Student: The target is a Roadblock/LAMTOR2 domain-containing protein from Nitrososphaerota: MSVIVSEESGILSREIMSSEIEFICLINTRGRLVDSLGIDCIDMPQSSREMFFMKIALRNSMQRDFDDYLGHVDYCMTQRGNKKFITIPLSDKNTILAVIDKESNQNNVILNIIEMVRRNEQDLDKNILEVKS

The starting design is a 63-residue minibinder: NEIEELMEMAYDVLEEIEEVKDEIRKTKDPKEKEKLMAKLMSLEGTALELFELLEIEIKKEEQ

Predicted starting complex, target first:
């Protein structure tokens, strides 16, 4: 029983940061960063970076169109140069983006992020129940 | 400026796409659902066009 780690409302926990994750962020449905940890290693001008996040949000949205037929998207990964860009769509339509080195084991990173999300959803359910009462 | 205006338009379109998707999920009437699906396709096309325009304008400023 390792892991009642945080009762706070934020989804990104410092505990997710490991030597493998260089940057992790939460992107909302409009394509804006809501939260982030680590050093932003996406090497592009600010306007291009903002468009990159918007395109991630739209791509995730378009993939959800097929959920009724193909099931929920668990994750997507692209490898570019020395980096792996992992996106994990969330049930609230937000998207986690994690950036790791190409030599890193993406399977462990993905599993750890999914576990973090599940814990945060438990904390959110508690908060919603308290507000209603 | 033009990049800022295009960005704002793109944000609004992305938001409207999610709103239309929510409406589609609530709609039972096949004819109304078909109209909403057409609107969704139009909005998705608009978003892609805005991204193409943004790419053009961003490249102009970076040169």
């Amino acid at each position: 029983m390792s892991v009642i780690v945080s009762e706070e409302s934020g989804i990104l926990s410092r505990e997710i940061m490991s030597s493998e994750i260089e940057f992790i962020c939460l992107i909302n449905t409009r394509g804006r960063l809501v939260d982030s940890l680590g050093i932003d290693c996406i090497d592009m001008p600010q306007s291009s970076r903002e468009m990159f996040f918007m395109k991630i949000a739209l791509r995730n949205s378009m993939q959800r169109d097929f959920d009724d037929y193909l099931g929920h998207v668990d994750y997507c990964m692209t490898q570019r140069g020395n980096k792996k860009f992992i996106t994990i769509p969330l049930s609230d339509k937000n998207t986690i983006l994690a950036v790791i080195d190409k030599e890193s084991n993406q399977n462990n990173v993905i599993l750890n992020i999914i576990e973090m999300v599940r814990r945060n959803e438990q904390d959110l359910d508690k908060n919603i129940l308290e507000v209603k009462s | 400026n033009e990049i800022e205006e295009l960005m704002e338009m793109a944000y609004d379109v992305l938001e409207e796409i999610e709103e239309v998707k929510d409406e589609i999920r609530k709609t039972k009437d096949p004819k109304e659902k078909e109209k909403l699906m057409a609107k969704l396709m139009s909005l998705e096309g608009t978003a892609l066009e805005l991204f193409e325009l943004l790419e053009i304008e961003i490249k102009k400023e970076e040169q």

How does it sit on the target?

Tutor: Every structure and outcome here is computed, and none comes from a binding measurement. Two binder helices lie against a target helix bearing Met51, Met54 and Leu58. The binder covers this hydrophobic strip with Met7, Ala10, Tyr11 and Leu14 from its first helix, and Phe51, Leu54, Glu55 and Ile58 from its second. Farther along, binder Glu18, Lys21 and Asp22 meet a polar patch formed by target Ser61, Arg64, Asp65 and Lys93. A target loop carrying Arg30 and Arg32 flanks the first helix.

Student: What does K21Q, in the first helix, do?

Tutor: Predicted affinity falls. Binder Lys21 forms a salt bridge with target Asp65 and hydrogen bonds to the side chain and backbone of target Ser61. A neutral glutamine cannot form that bridge, which may explain the loss, but the mutant's placement is too uncertain to describe its contacts. The starting design remains the parent sequence.

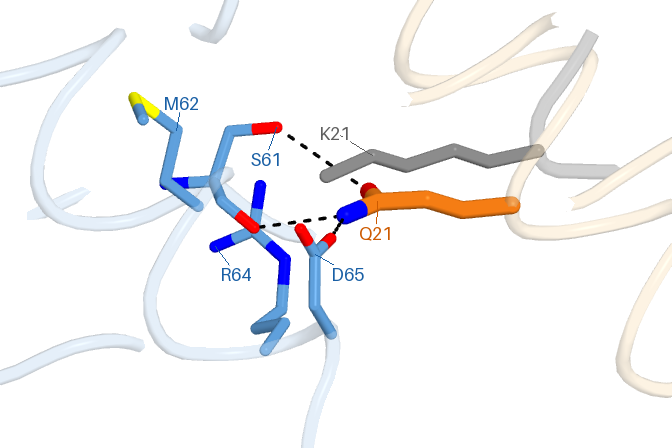
K21Q is shown with the old side chain gray, the new one orange, and target Ser61, Met62, Arg64 and Asp65 blue. Here and below, any dashes link polar atoms that lie close in one sampled model; the text counts only contacts that most of the models share.

Student: What about E18Q together with R25Y?

Tutor: The pair is predicted to be tolerated, with no gain, so it is not kept. Binder Gln18 still rests against target Thr29 but loses glutamate's hydrogen bond to Ser61 and salt bridges to Arg64 and Lys93. Binder Tyr25 makes no lasting contact, though it removes a positive charge near target Lys93. That relief might offset the lost bonds, but the effects cannot be separated here.

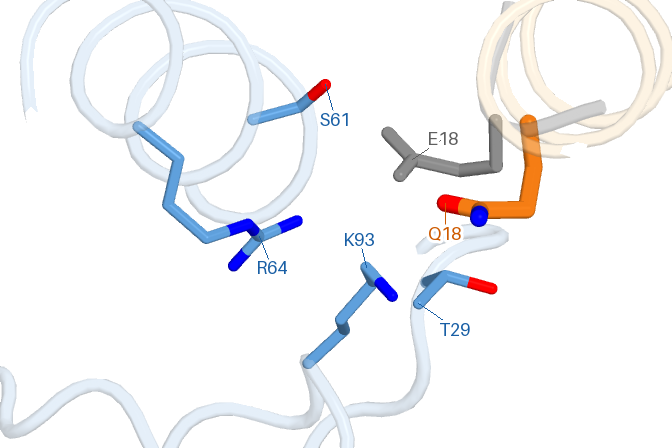
E18Q is shown with target Thr29, Ser61, Arg64 and Lys93.

Student: And I3M with E62D, near the two ends of the chain?

Tutor: Computed binding stays about level, and the parent sequence stands. Binder Met3 settles against target Ser47, which isoleucine only grazes. The shorter binder Asp62 loses the hydrogen bond to target Ser48 and most of the contact with Pro45, while binder Glu8 gains a salt bridge to target Arg30. These changes may cancel.

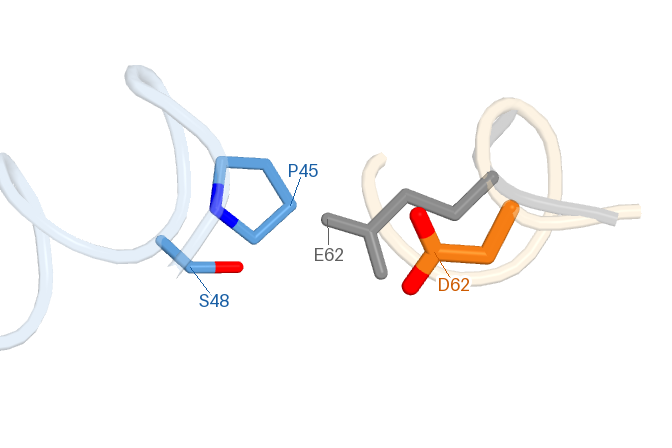
E62D appears beside target Pro45 and Ser48.

Student: How does the mutant with E44Y and F51L, both in the second helix, fare?

Tutor: Predicted affinity rises sharply, and this becomes the parent sequence. Binder Glu44 sits near the like-charged target Asp65, whereas tyrosine hydrogen bonds to that aspartate and lies against target Leu58 and Met62. Binder Leu51 keeps phenylalanine's contacts with target Met54 and Lys55 but gives up Leu58, which binder Leu48 now meets. Binder Ala10 eases away from target Met54. Exchanging repulsion for a hydrogen bond and hydrophobic contact is a plausible cause, though neither mutation can be credited alone.

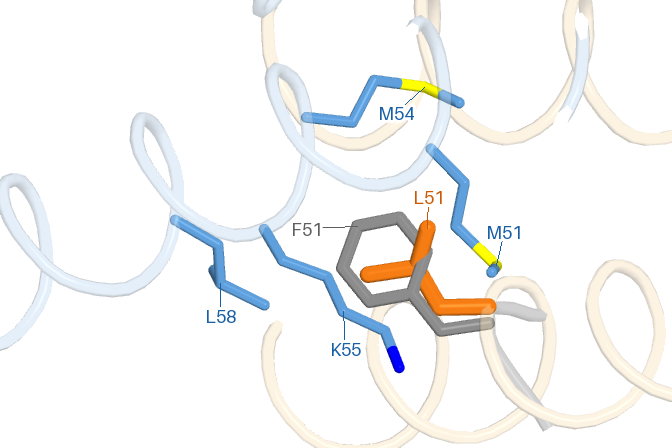
F51L is shown among target Met51, Met54, Lys55 and Leu58.

Student: What happens with M7T?

Tutor: Computed binding goes down, so methionine stays. In the parent sequence, binder Met7 lies along target Ser47 and Glu50, while threonine only brushes Glu50 and Met54. Its short, branched side chain probably cannot reach far enough to fill the space.

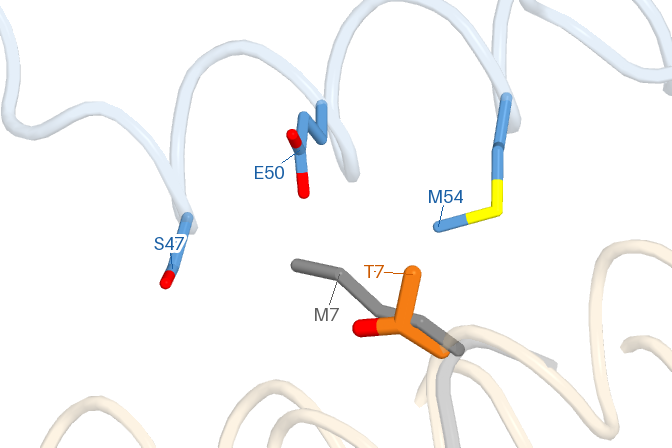
M7T appears with target Ser47, Glu50 and Met54.

Student: And I58G, late in the second helix?

Tutor: It is predicted to impair binding and is set aside. Binder Ile58 fits against target Ser47 and Met51, but glycine retains only a faint touch on Ser47. Binder Leu54 also loses target Met51, and binder Glu62 loses its hydrogen bond to target Ser48. Glycine lacks a side chain and favors helices poorly, so this whole end may loosen.

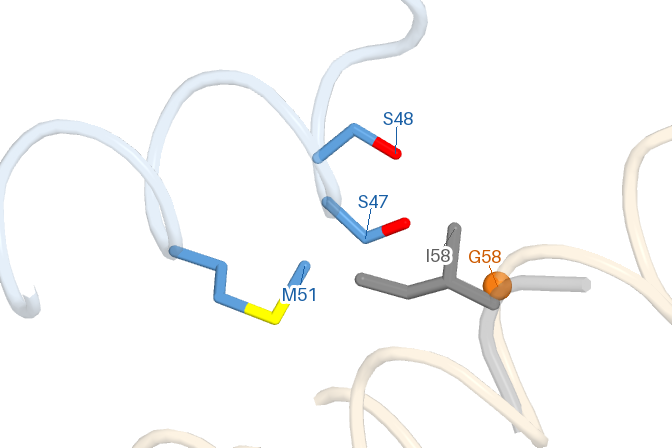
I58G is shown near target Ser47, Ser48 and Met51.

Student: What does M7Y give?

Tutor: The modelled interface deteriorates severely, and the parent sequence keeps Met7. Tyrosine retains the contacts with target Ser47 and Glu50, adds Met51 and Met54, and hydrogen bonds to the backbone of Ser47 and Met51. Those contacts do not explain the loss. Perhaps a rigid ring is harder to accommodate than flexible methionine.

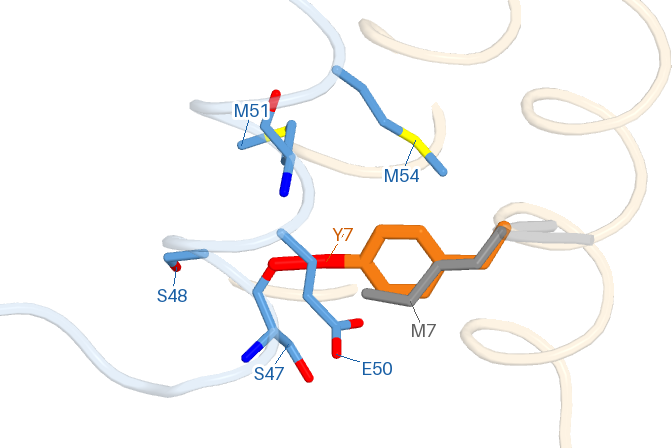
M7Y is drawn with target Ser47, Ser48, Glu50, Met51 and Met54.

Student: How about E18K?

Tutor: Predicted affinity falls steeply, and the mutation is dropped. Lysine still touches target Thr29, but the bonds to Ser61, Arg64 and Lys93 disappear. The tolerated mutant containing Gln18 loses those too, so the likelier problem is a positive charge facing the target's arginine and lysine.

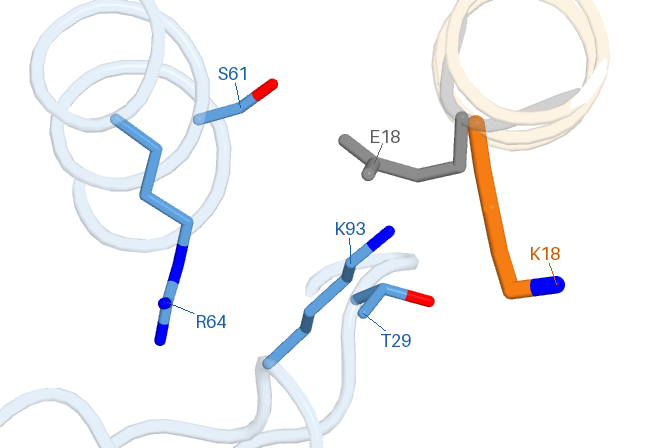
E18K appears with target Thr29, Ser61, Arg64 and Lys93.

Student: What does A10I do in the first helix?

Tutor: The modelled interface improves, and Ile10 joins the parent sequence. Alanine hardly reaches target Met54, while isoleucine nestles against it, probably filling a hydrophobic gap. The gain comes despite losses elsewhere: binder Leu14 leaves target Met54, binder Glu55 loses a salt bridge to target Lys55, and binder Glu62 leaves target Pro45.

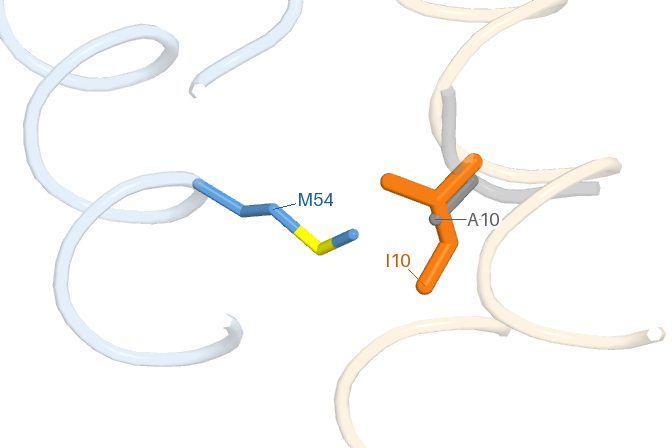
A10I is shown beside target Met54.

Student: And L48W in the second?

Tutor: This is predicted to be damaging, so leucine stays. Binder Leu48 rests on target Leu58, whereas tryptophan finds no stable contact with the target. The large ring presumably does not fit where leucine does.

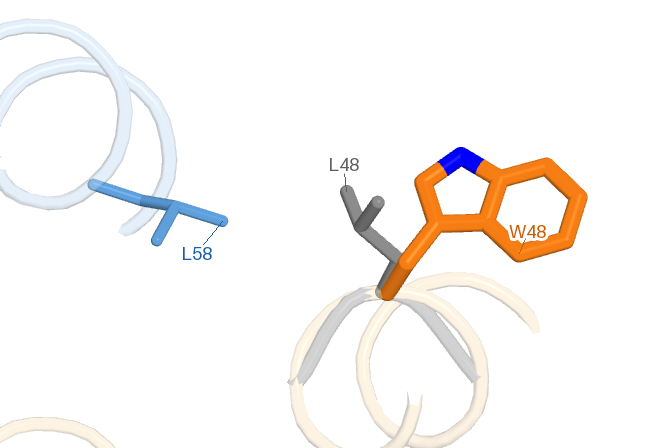
L48W is shown beside target Leu58.

Student: What comes of E18D?

Tutor: Computed binding goes down, and Glu18 is retained. Aspartate preserves the salt bridge to target Lys93 but loses Thr29, Ser61 and Arg64. It has the same charge on a chain one carbon shorter, which suggests that reach matters here.

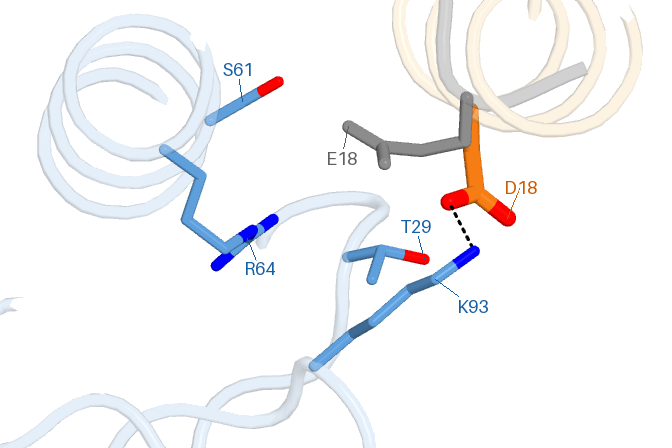
E18D is drawn with target Thr29, Ser61, Arg64 and Lys93.

Student: How do I10E and E55D do together?

Tutor: They are predicted to impair binding greatly, and neither is kept. The contacts reveal little: binder residue 10 still meets target Met54, binder residue 55 still meets target Met51, and binder Ala47 gains contact with target Leu58. Pressing a charged glutamate against methionine could be costly, but the shorter aspartate may contribute too.

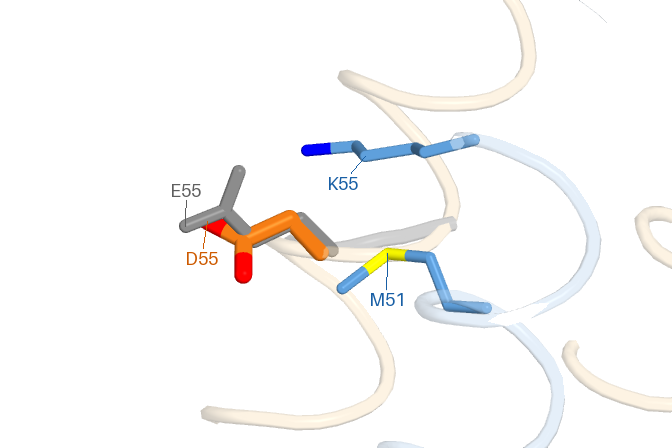
E55D appears near target Met51 and Lys55.

Student: What about Y11R?

Tutor: Computed binding goes up, making this mutant the parent sequence. Arginine keeps tyrosine's contacts with target Arg30, Arg32 and Met54, and adds a salt bridge to target Glu50 and hydrogen bonds to the loop backbone at Arg30 and Gly31. Binder Glu8 now pairs with target Arg30 and Arg32, and binder Leu14 regains target Met54. Together these seem to outweigh having the new positive charge close to target Arg32.

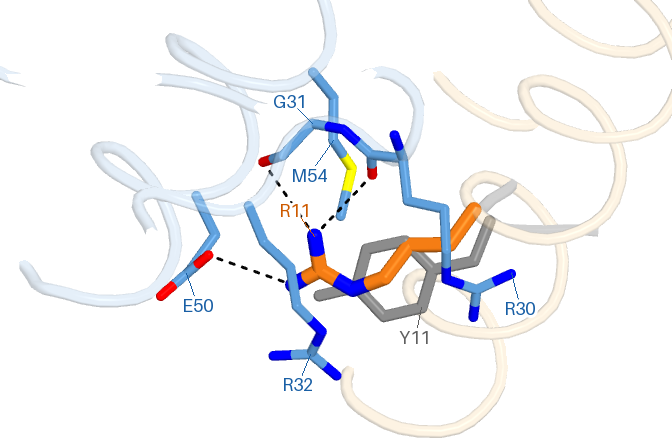
Y11R is shown with target Arg30, Gly31, Arg32, Glu50 and Met54.

Student: And R25A?

Tutor: Predicted affinity is essentially unchanged, so the parent sequence keeps Arg25. In this background neither arginine nor alanine holds a contact with the target, suggesting that the position contributes little.

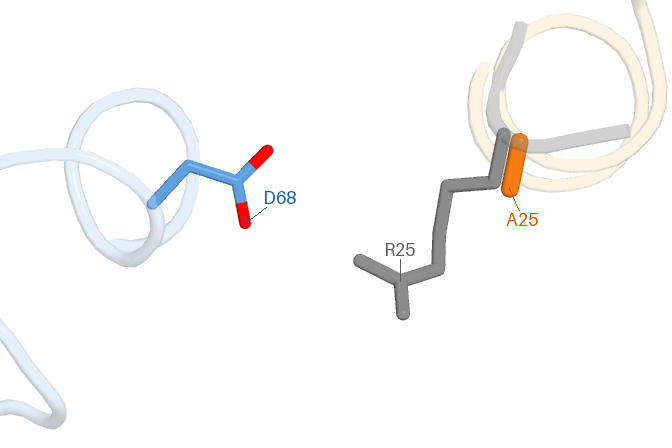
R25A is drawn with target Asp68.

Student: What is the effect of E18Y?

Tutor: The modelled interface deteriorates, and glutamate stays. Tyrosine lies against target Thr29, Ser61 and Lys93, but lacks the hydrogen bond to Ser61 and the salt bridges to Arg64 and Lys93. A bulky ring apparently suits this polar patch less well than a slender side chain of glutamate's length.

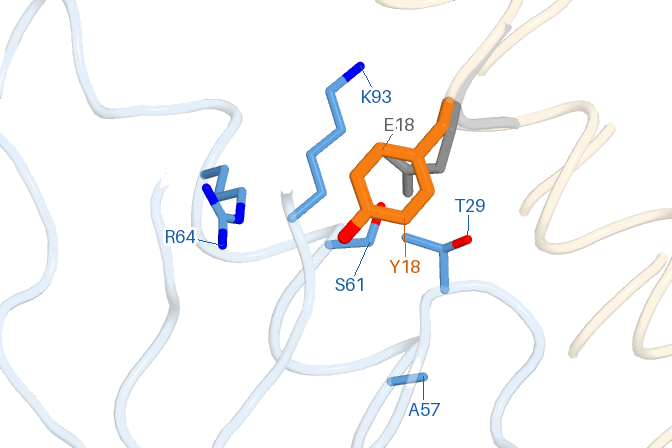
E18Y appears among target Thr29, Ala57, Ser61, Arg64 and Lys93.

Student: How does L40V, in the second helix, turn out?

Tutor: It is predicted to be tolerated, without an advantage, and is not carried forward. Binder Leu40 only skims target Asp65, and valine makes no persistent contact, so there is probably little to lose.

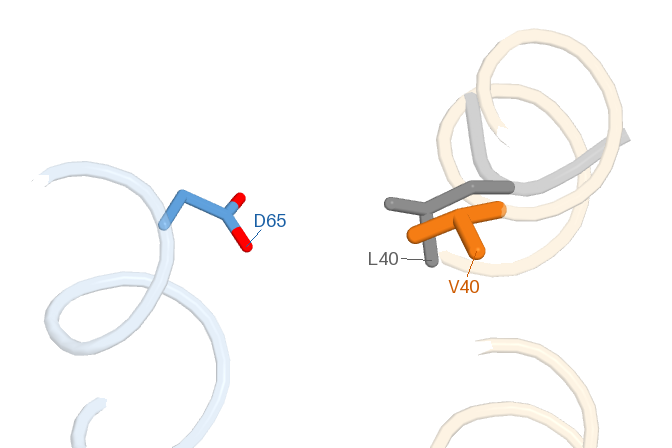
L40V is shown with target Asp65.

Student: Which design comes out best overall?

Tutor: The one carrying A10I, Y11R, E44Y and F51L. Its computed binding is far above the starting design's, and its interface is predicted with confidence.

Its sequence is: NEIEELMEMIRDVLEEIEEVKDEIRKTKDPKEKEKLMAKLMSLYGTALELLELLEIEIKKEEQ

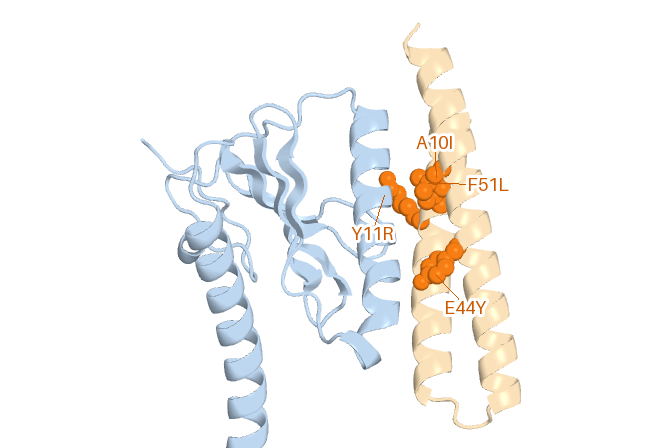
The final complex shows the target in pale blue and the binder in pale orange, with side chains that differ from the start as orange spheres.

Student: So what does this target want from a binder?

Tutor: The predictions favor well-fitted hydrophobic side chains along the target helix bearing Met51, Met54 and Leu58. On the binder, that means flexible Met7 and aliphatic Ile10, Leu48 and Ile58. Binder Tyr44 and Leu51 are favored as a pair, with the tyrosine covering target Leu58 and Met62 while hydrogen bonding to Asp65.

Around that strip, they favor long polar side chains of complementary charge. Binder Arg11 reaches target Glu50 and the loop backbone, binder Glu18 meets target Ser61, Arg64 and Lys93, and binder Lys21 pairs with target Asp65. Binder Glu8, Asp12 and Glu15 also form salt bridges with target Arg30, though no mutant tests their worth. Binder positions 25 and 40 appear more forgiving.

The predictions argue against shortening binder residues 7, 18 or 58, placing large rings at 7, 18 or 48, reversing the charge at 18, swapping Lys21 for glutamine, or combining Glu10 with Asp55. They favor a side chain whose length, shape and charge fit its site over one that simply touches more of the target.